# A minibinder against acireductone dioxygenase

The target is a bacterial Fe(2+)-requiring acireductone dioxygenase: MQAKYLTTDQPLSIDDISQQGILYDYILPHPTQYQSALDIWKQRRGYQSHDEVTLTPQTPNLTGIIETFYKEHLHTDDEARYILSGSGIFDVRSKQDEWMRISVQAGDLIIVPANTYHRFKLTEEKSITAVRLFKDNPSWVPVYRPQAINQE

The starting design is a 77-residue helical minibinder: QRAREYLEELLAKLRANSRSDDSDYAQQLLYEVMEEAEEYGNEELLDFATFAMMSASYKEALERLIDFIEERLEENQ

The predicted pose of the binder on its target:
């Protein structure tokens, strides 16, 4: 996992993003080991279930999916993603409303807490498999930020 | 017309498979709906299916998609 402020390129440590409310862990992505670590996180955060999302260059409507996820938005539930393979980019607003770019790869668990503005895109690899963790009745319905469509 | 018949065929396919607990199959079915919506030029269905898949579990997304199609078919009666 690598993180930085977008406007200044200043590096951000795990402790820096934790002070902004972002939860992070590294869990070795071995098929027989990561589930028990995720179960601890499920118990800690109240997540009840999970599924897996795979995006590749062959995914139907990949362009529409990327465009939709890159619009700045928030949800009333946590966005909890554990990366099994590939890579992705989470841009997340700090408490001072600055973009933090958090690049994730296999083994990275990131939790963007509820009501935090963020956006997502793929790297040039254009491939990711992620475990999505969710509460009993998650609400990931986006609330889009006015004028955020024009920001990079 | 062709649009209604197409939606009815999609709905029948979704209902036949909506009770599966297999999340991989649910994801595959959602991708098939998106492919078919794109082929038929049904932008509204494509946008809704994409949104549902990304904003909910696959099982919940299928349920929302069925409701969406049913609502459209009822409105056109």
């Amino acid at each position: 996992m690598q993180a930085k402020y977008l406007t200044t390129d200043q590096p951000l440590s795990i402790d820096d993003i934790s002070q902004q409310g972002i939860l992070y862990d590294y869990i070795l992505p071995h098929p027989t080991q990561y589930q028990s670590a995720l179960d601890i996180w499920k118990q800690r955060r109240g997540y009840q279930s999970h599924d897996e999302v795979t995006l590749t260059p062959q995914t139907p409507n990949l362009t529409g999916i990327i465009e939709t996820f890159y619009k700045e938005h928030l949800h009333t539930d946590d966005e909890a993603r554990y990366i099994l393979s590939g890579s992705g980019i989470f841009d997340v607003r700090s408490k001072q409303d600055e973009w933090m770019r958090i690049s994730v790869q296999a083994g990275d668990l990131i939790i963007v807490p509820a009501n935090t503005y963020h956006r997502f895109k793929l790297t040039e690899e254009k491939s990711i498999t992620a475990v999505r963790l969710f509460k009993d009745n998650p609400s990931w319905v986006p609330v889009y930020r006015p004028q955020a469509i024009n920001q990079e | 017309q062709r649009a209604r018949e197409y939606l009815e065929e999609l709905l029948a396919k979704l209902r036949a498979n909506s009770r599966s607990d297999d999340s991989d199959y649910a994801q595959q079915l959602l991708y098939e709906v998106m492919e078919e919506a794109e082929e038929y030029g049904n932008e509204e269905l494509l946008d809704f299916a994409t949104f549902a898949m990304m904003s909910a579990s696959y099982k919940e997304a299928l349920e929302r998609l069925i409701d969406f199609i049913e609502e459209r078919l009822e409105e056109n009666q």

The site takes in a target strand from D51 to L55, a loop carrying T59, P60 and N61, and a helix presenting the hydrophobic I65 and F69. It is completed by strand residues R132 and F134 and a loop from P138 to P142.

Helix 2 of the binder lies against the target's P60 loop. Helix 3 reaches from target N61 across I65 and F69 to W140, the following loop meets target R132 and F134, and helix 4 begins beside the target's D51 strand.

All structures and binding effects described here come from computation, not from experiment. Each variant is made from the current lead, which at first is the starting design.

## E60F

Against the current lead, the E60F variant is predicted to lose on affinity. Binder E60, in helix 4, only grazes target N137 and P138, and with phenylalanine the complex has no reliable arrangement. A large hydrophobic ring may suit this peripheral position poorly, though such faint contacts do not explain the loss.

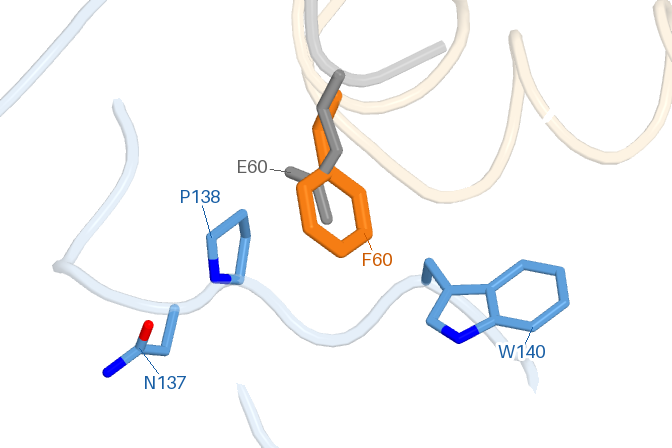
E60F, with the old side chain in gray, the new one in orange, and target N137, P138 and W140 in blue. In every panel, a dashed line is a polar contact in that particular model; the discussion ignores those that don't recur across predictions.

## L46Q and M53L

For L46Q with M53L, the predicted direction of binding is downward. In helix 3, binder L46 rests on target N61, while M53 lies against target I65 and hydrogen-bonds through its backbone to R132. The variant cannot be placed with confidence. Branched leucine may fit less well than flexible methionine, but the polar glutamine could equally be responsible.

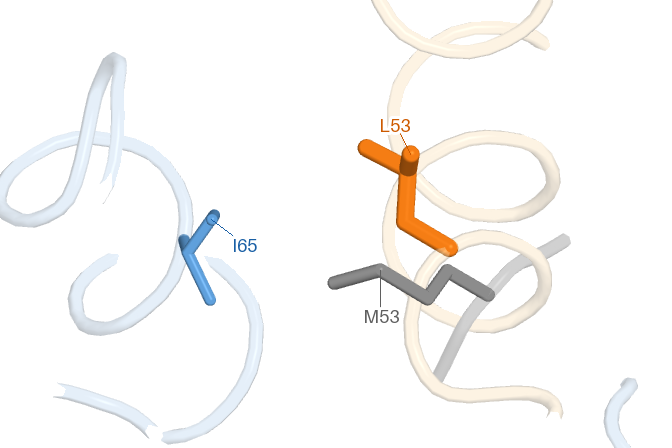
M53L beside target I65.

## M54H and S57P

With M54H and S57P applied, binding is expected to be reduced. Binder M54, in helix 3, contacts target I65 and F69, and loop residue S57 meets target F134. The mutations put a polar ring at a hydrophobic contact and restrict the loop backbone. No dependable binding mode emerges, and the two effects cannot be separated here.

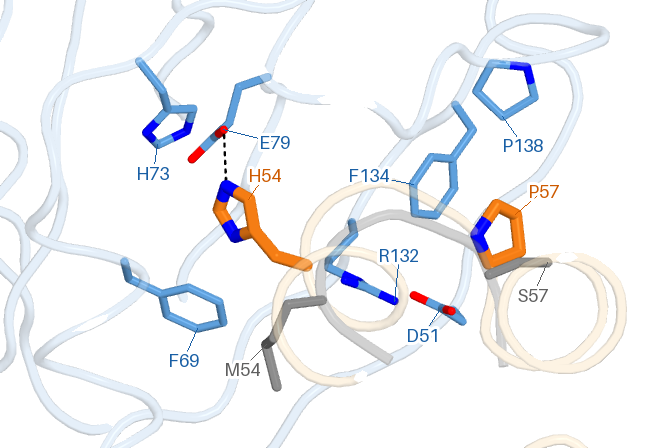
M54H and S57P among target residues including F69, R132, F134 and P138.

## L46Y and E60Q

Were the binder to take on L46Y and E60Q, the computed result would be a loss of binding. Tyrosine adds bulk where binder L46 meets target N61, and glutamine removes a charge near target N137 and P138. The variant's position on the target is uncertain, and either change could be the cause.

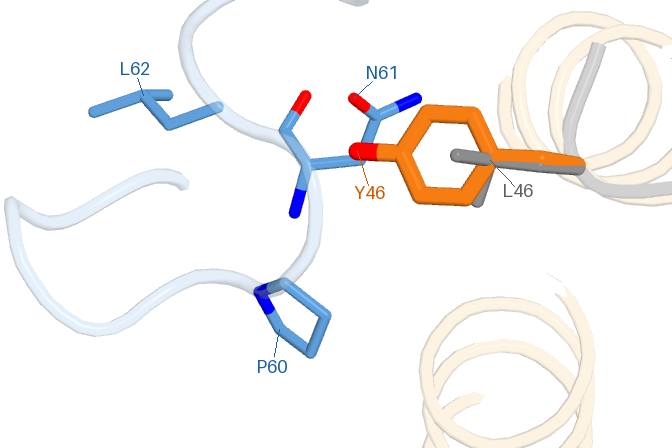
L46Y near target P60, N61 and L62, with the variant laid onto the earlier design's pose.

## M34W and S55V

The variant carrying M34W and S55V loses heavily to the current lead on predicted affinity. Binder M34, in helix 2, sits against target P60, and S55, at the end of helix 3, against target W140. Both replacements are larger, and β-branched valine is also a modest helix former. Crowding is plausible, although there is no trustworthy complex in which to check it.

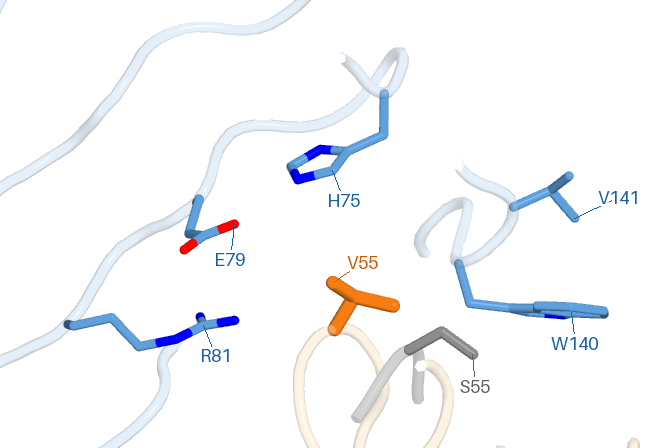
S55V with target H75, E79, R81, W140 and V141.

## Y31E, E38D and L46H

Predicted binding moves sharply downward with Y31E, E38D and L46H. In helix 2, binder Y31 hydrogen-bonds to the backbone of target T54 and lays its ring on T59 and P60. Binder E38 skims target N61, which L46 contacts more fully.

No convincing placement is found for the variant. Glutamate cannot supply tyrosine's aromatic surface or donor hydroxyl, which makes Y31E a reasonable suspect, but its effect is not isolated.

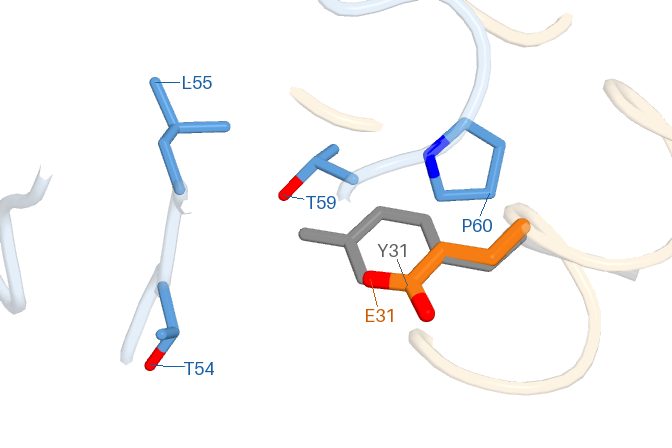
Y31E near target T54, L55, T59 and P60, with the variant superimposed on the earlier design's pose.

## M54Q and S55G

With M54Q and S55G in place, modelled binding is reduced. Glutamine is about as long as methionine but offers a polar amide where binder M54 meets target I65 and F69. Glycine removes the side chain that rests on target W140. Either could weaken the interface, and the new contacts cannot be assigned reliably.

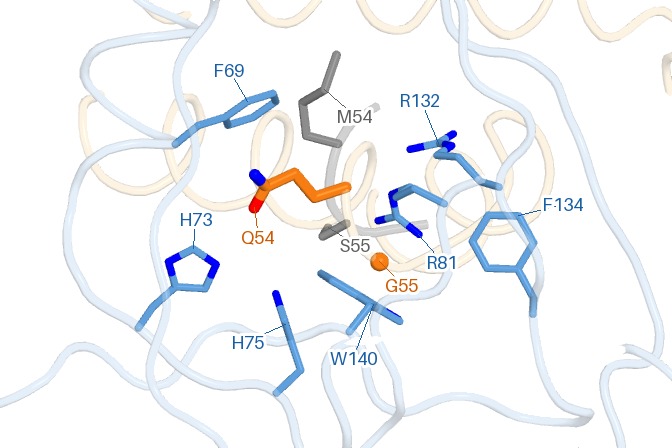
M54Q and S55G among target residues including F69, R132, F134 and W140.

## Y58R

If the binder took on Y58R, a loss of binding would be expected. Binder Y58, at the start of helix 4, covers target D51 and V53. It hydrogen-bonds to target D51 through its own backbone and also bonds to the backbone of target E52.

Arginine might seem a good partner for this acidic strand, yet it gives no well-defined complex. The likely inference is that nonpolar contact matters more here than opposite charge.

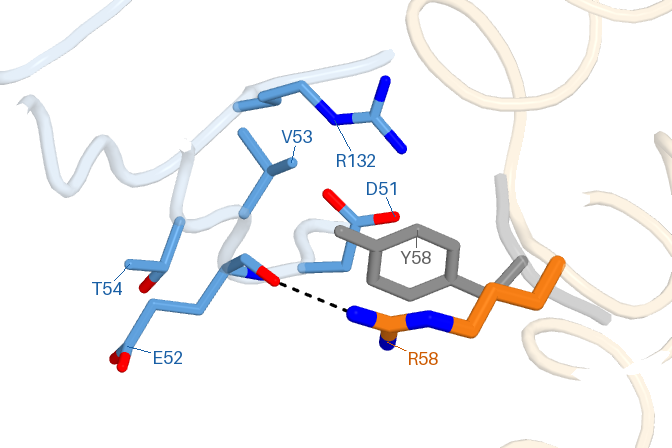
Y58R with target D51, E52, V53, T54 and R132.

## E35I and S55L

Against the current lead, the variant with E35I and S55L loses on computed affinity. Binder E35, in helix 2, leans on target P60, as S55 does on target W140. Both partners are nonpolar, but these hydrophobic replacements leave the binding mode unresolved. As with valine, position 55 may lack room, though in both cases a second mutation clouds the reading.

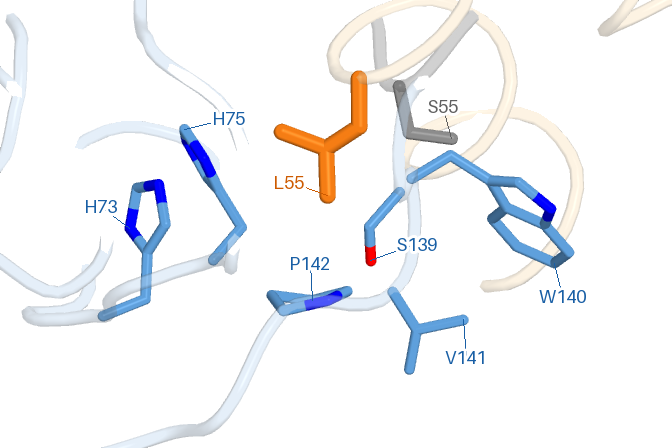
S55L with target H73, H75 and S139 to P142.

## Q27N, F51M and M54Y

For Q27N, F51M and M54Y together, the expected direction of binding is downward. Binder Q27, in helix 2, lightly brushes target E52 to T54. In helix 3, F51 lies on target P142, and M54 on target I65 and F69. Tyrosine may be too bulky at position 54, but with no credible complex the other mutations cannot be cleared.

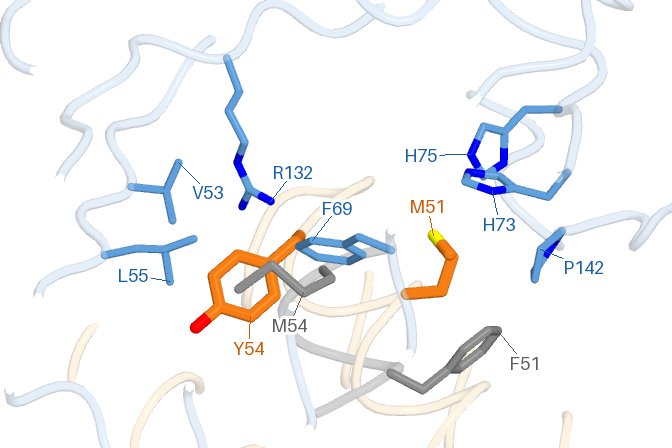
M54Y and F51M among target residues including F69, R132 and P142.

## F51I, M54G and R64K

With F51I, M54G and R64K applied, binding is predicted to be enhanced, and this variant becomes the current lead. Binder I51 keeps the contact with target P142. G54 gives up methionine's packing and only grazes target F69, R81 and R132. In helix 4, K64 settles against target W140, where R64 merely brushed V141.

Elsewhere, binder F48 and A52 reach target W140, and Q27 hydrogen-bonds to the backbone of target T54. Binder M34 leaves target P60, and Y58 loses its bond to target E52. Removing the side chain at 54 may let helix 3 reseat, which would fit the poorer variants carrying histidine, glutamine or tyrosine there. The gain nevertheless belongs to the three mutations jointly.

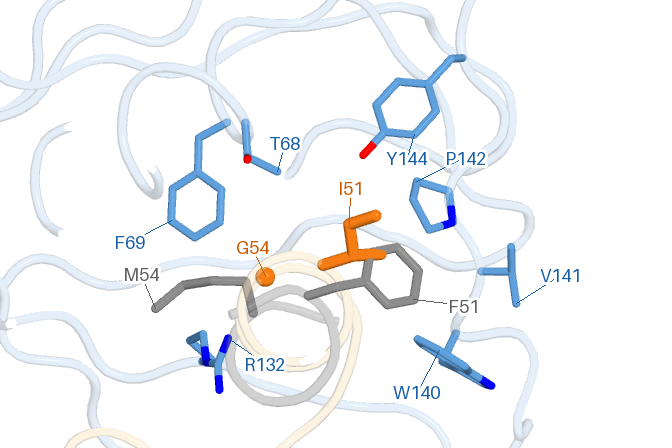
M54G and F51I among target residues including F69, R132, W140 and P142.

## S55G

Were the binder to take on S55G alone, the predicted result would be essentially no change in binding, and the lead keeps serine. Binder S55 now rests on target W140 and hydrogen-bonds to its backbone, whereas glycine only skims target H75, S139 and W140. The serine side chain apparently adds little net benefit, and smallness may be what matters.

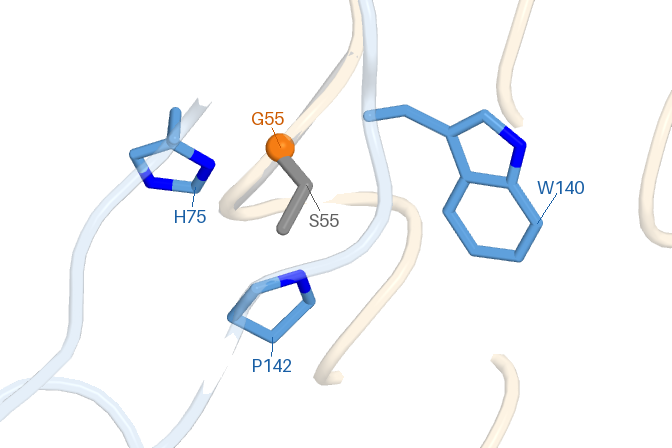
S55G with target H75, W140 and P142.

## S57P

Against the current lead, the S57P variant wins on predicted affinity and is carried forward. Serine contacts target F134, while proline extends that contact to P138 and W140. Its compact nonpolar ring suits these cyclic side chains and may also steady the binder's loop.

Binder M53 gains target F69, and Q27 bonds to the backbone of target E52. Binder S55 trades its earlier hydrogen bond with target W140 for a backbone-to-backbone one, while F48 and A52 release that tryptophan. The earlier loss with proline therefore probably reflects M54H or the different surrounding sequence.

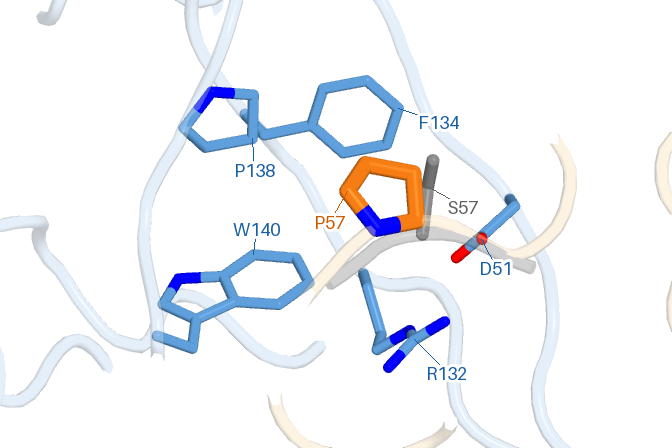
S57P with target D51, R132, F134, P138 and W140.

## M53T, G54N and E60D

Computed binding turns steeply downward with M53T, G54N and E60D. Binder T53 loses methionine's contacts with target I65 and F69 and the backbone hydrogen bond to R132. N54 does reach target F69, but D60 has no lasting contact, and binder T50 slips off target T68. Threonine is probably too short to span the hydrophobic patch, though refilling position 54 or shortening residue 60 may contribute.

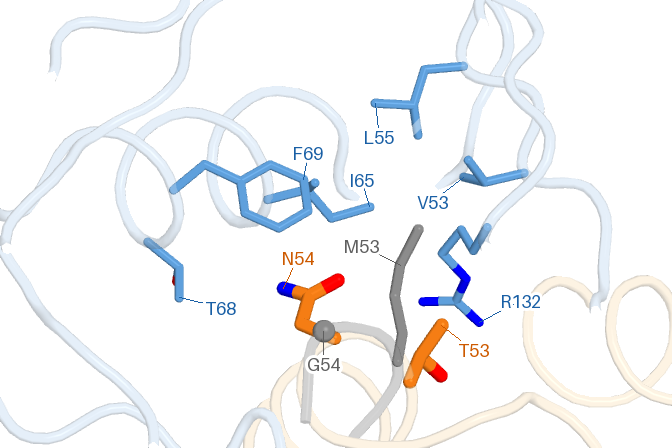
M53T and G54N among target residues including I65, T68, F69 and R132.

## P57W

With P57W applied, predicted binding is greatly reduced. Tryptophan keeps target F134 but exchanges P138 and W140 for S49 and D51. Binder M53 loses target F69, and S55 loses both its backbone bond with target W140 and its contact with V141.

Binder F48, S55 and K64 gain packing against target W140, but this does not compensate. Proline's shape and backbone restraint seem to be worth more than a larger surface.

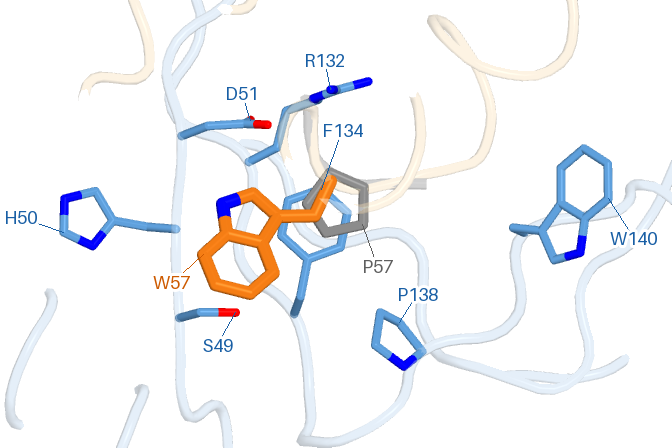
P57W among target residues including S49, D51, F134, P138 and W140.

## E8K and Y58L

Should the binder take on E8K and Y58L, the expected result is an improvement in binding, so both mutations are kept. Binder position 8, in helix 1, makes no lasting target contact with either side chain. L58 preserves the backbone hydrogen bond to target D51 and the packing against D51 and V53, while binder Q27 loses its bond to target E52.

The contacts do not explain the gain. Leucine may fit the strand more economically than tyrosine while staying nonpolar, unlike arginine, but the charge reversal at position 8 could also matter.

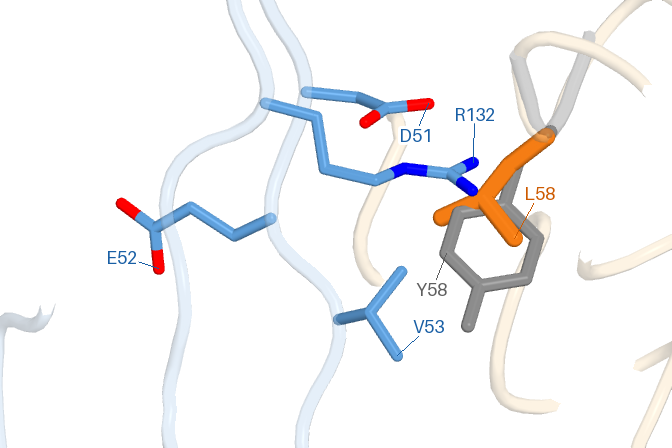
Y58L with target D51, E52, V53 and R132.

## The final design

The best design carries E8K, F51I, M54G, S57P, Y58L and R64K, and is predicted to bind far better than the start, with a confidently modelled interface.

Its sequence is: QRAREYLKELLAKLRANSRSDDSDYAQQLLYEVMEEAEEYGNEELLDFATIAMGSAPLKEALEKLIDFIEERLEENQ

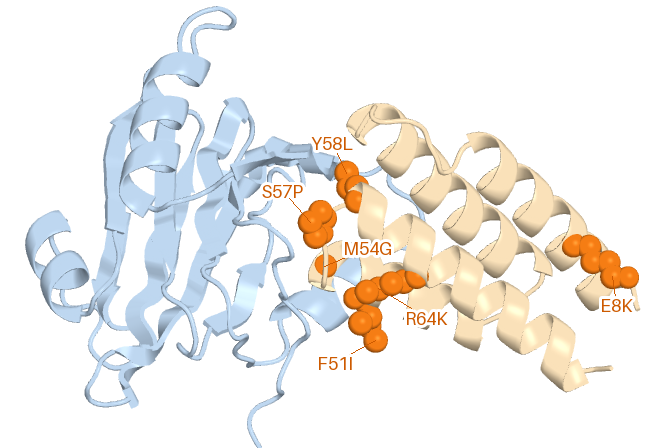
The whole final complex, with the target in pale blue, the binder in pale orange, and side chains that differ from the start as orange spheres.

## What this target wants from a binder

The predictions favor compact side chains where binder helix 3 turns into helix 4: glycine at 54, serine or glycine at 55, proline at 57 against target F134 and P138, and leucine at 58 against target D51 and V53. Those at 54 and 58 are supported only in combination with other mutations. Compactness probably helps because the binder's main chain does much of the hydrogen bonding, from M53 and A56 to target R132, from S55 to target W140, and from L58 to target D51.

Beside this turn, the favored design keeps a long, flexible, nonpolar M53 across target I65 and F69. Binder Y31 supplies an aromatic ring for target T59 and P60 and, like the polar Q27, a hydrogen bond to the backbone of target T54. Binder E38 and T50 provide hydrogen bonds at target N61, with L46 packed alongside, while M34 and E35 cover target I65 and P60 respectively.

The predictions argue directly against tryptophan at binder position 57, arginine at 58 and phenylalanine at 60. More tentatively, because the evidence comes from combined mutations, they discourage enlarging residues 54 and 55 or replacing Y31, L46 and M53.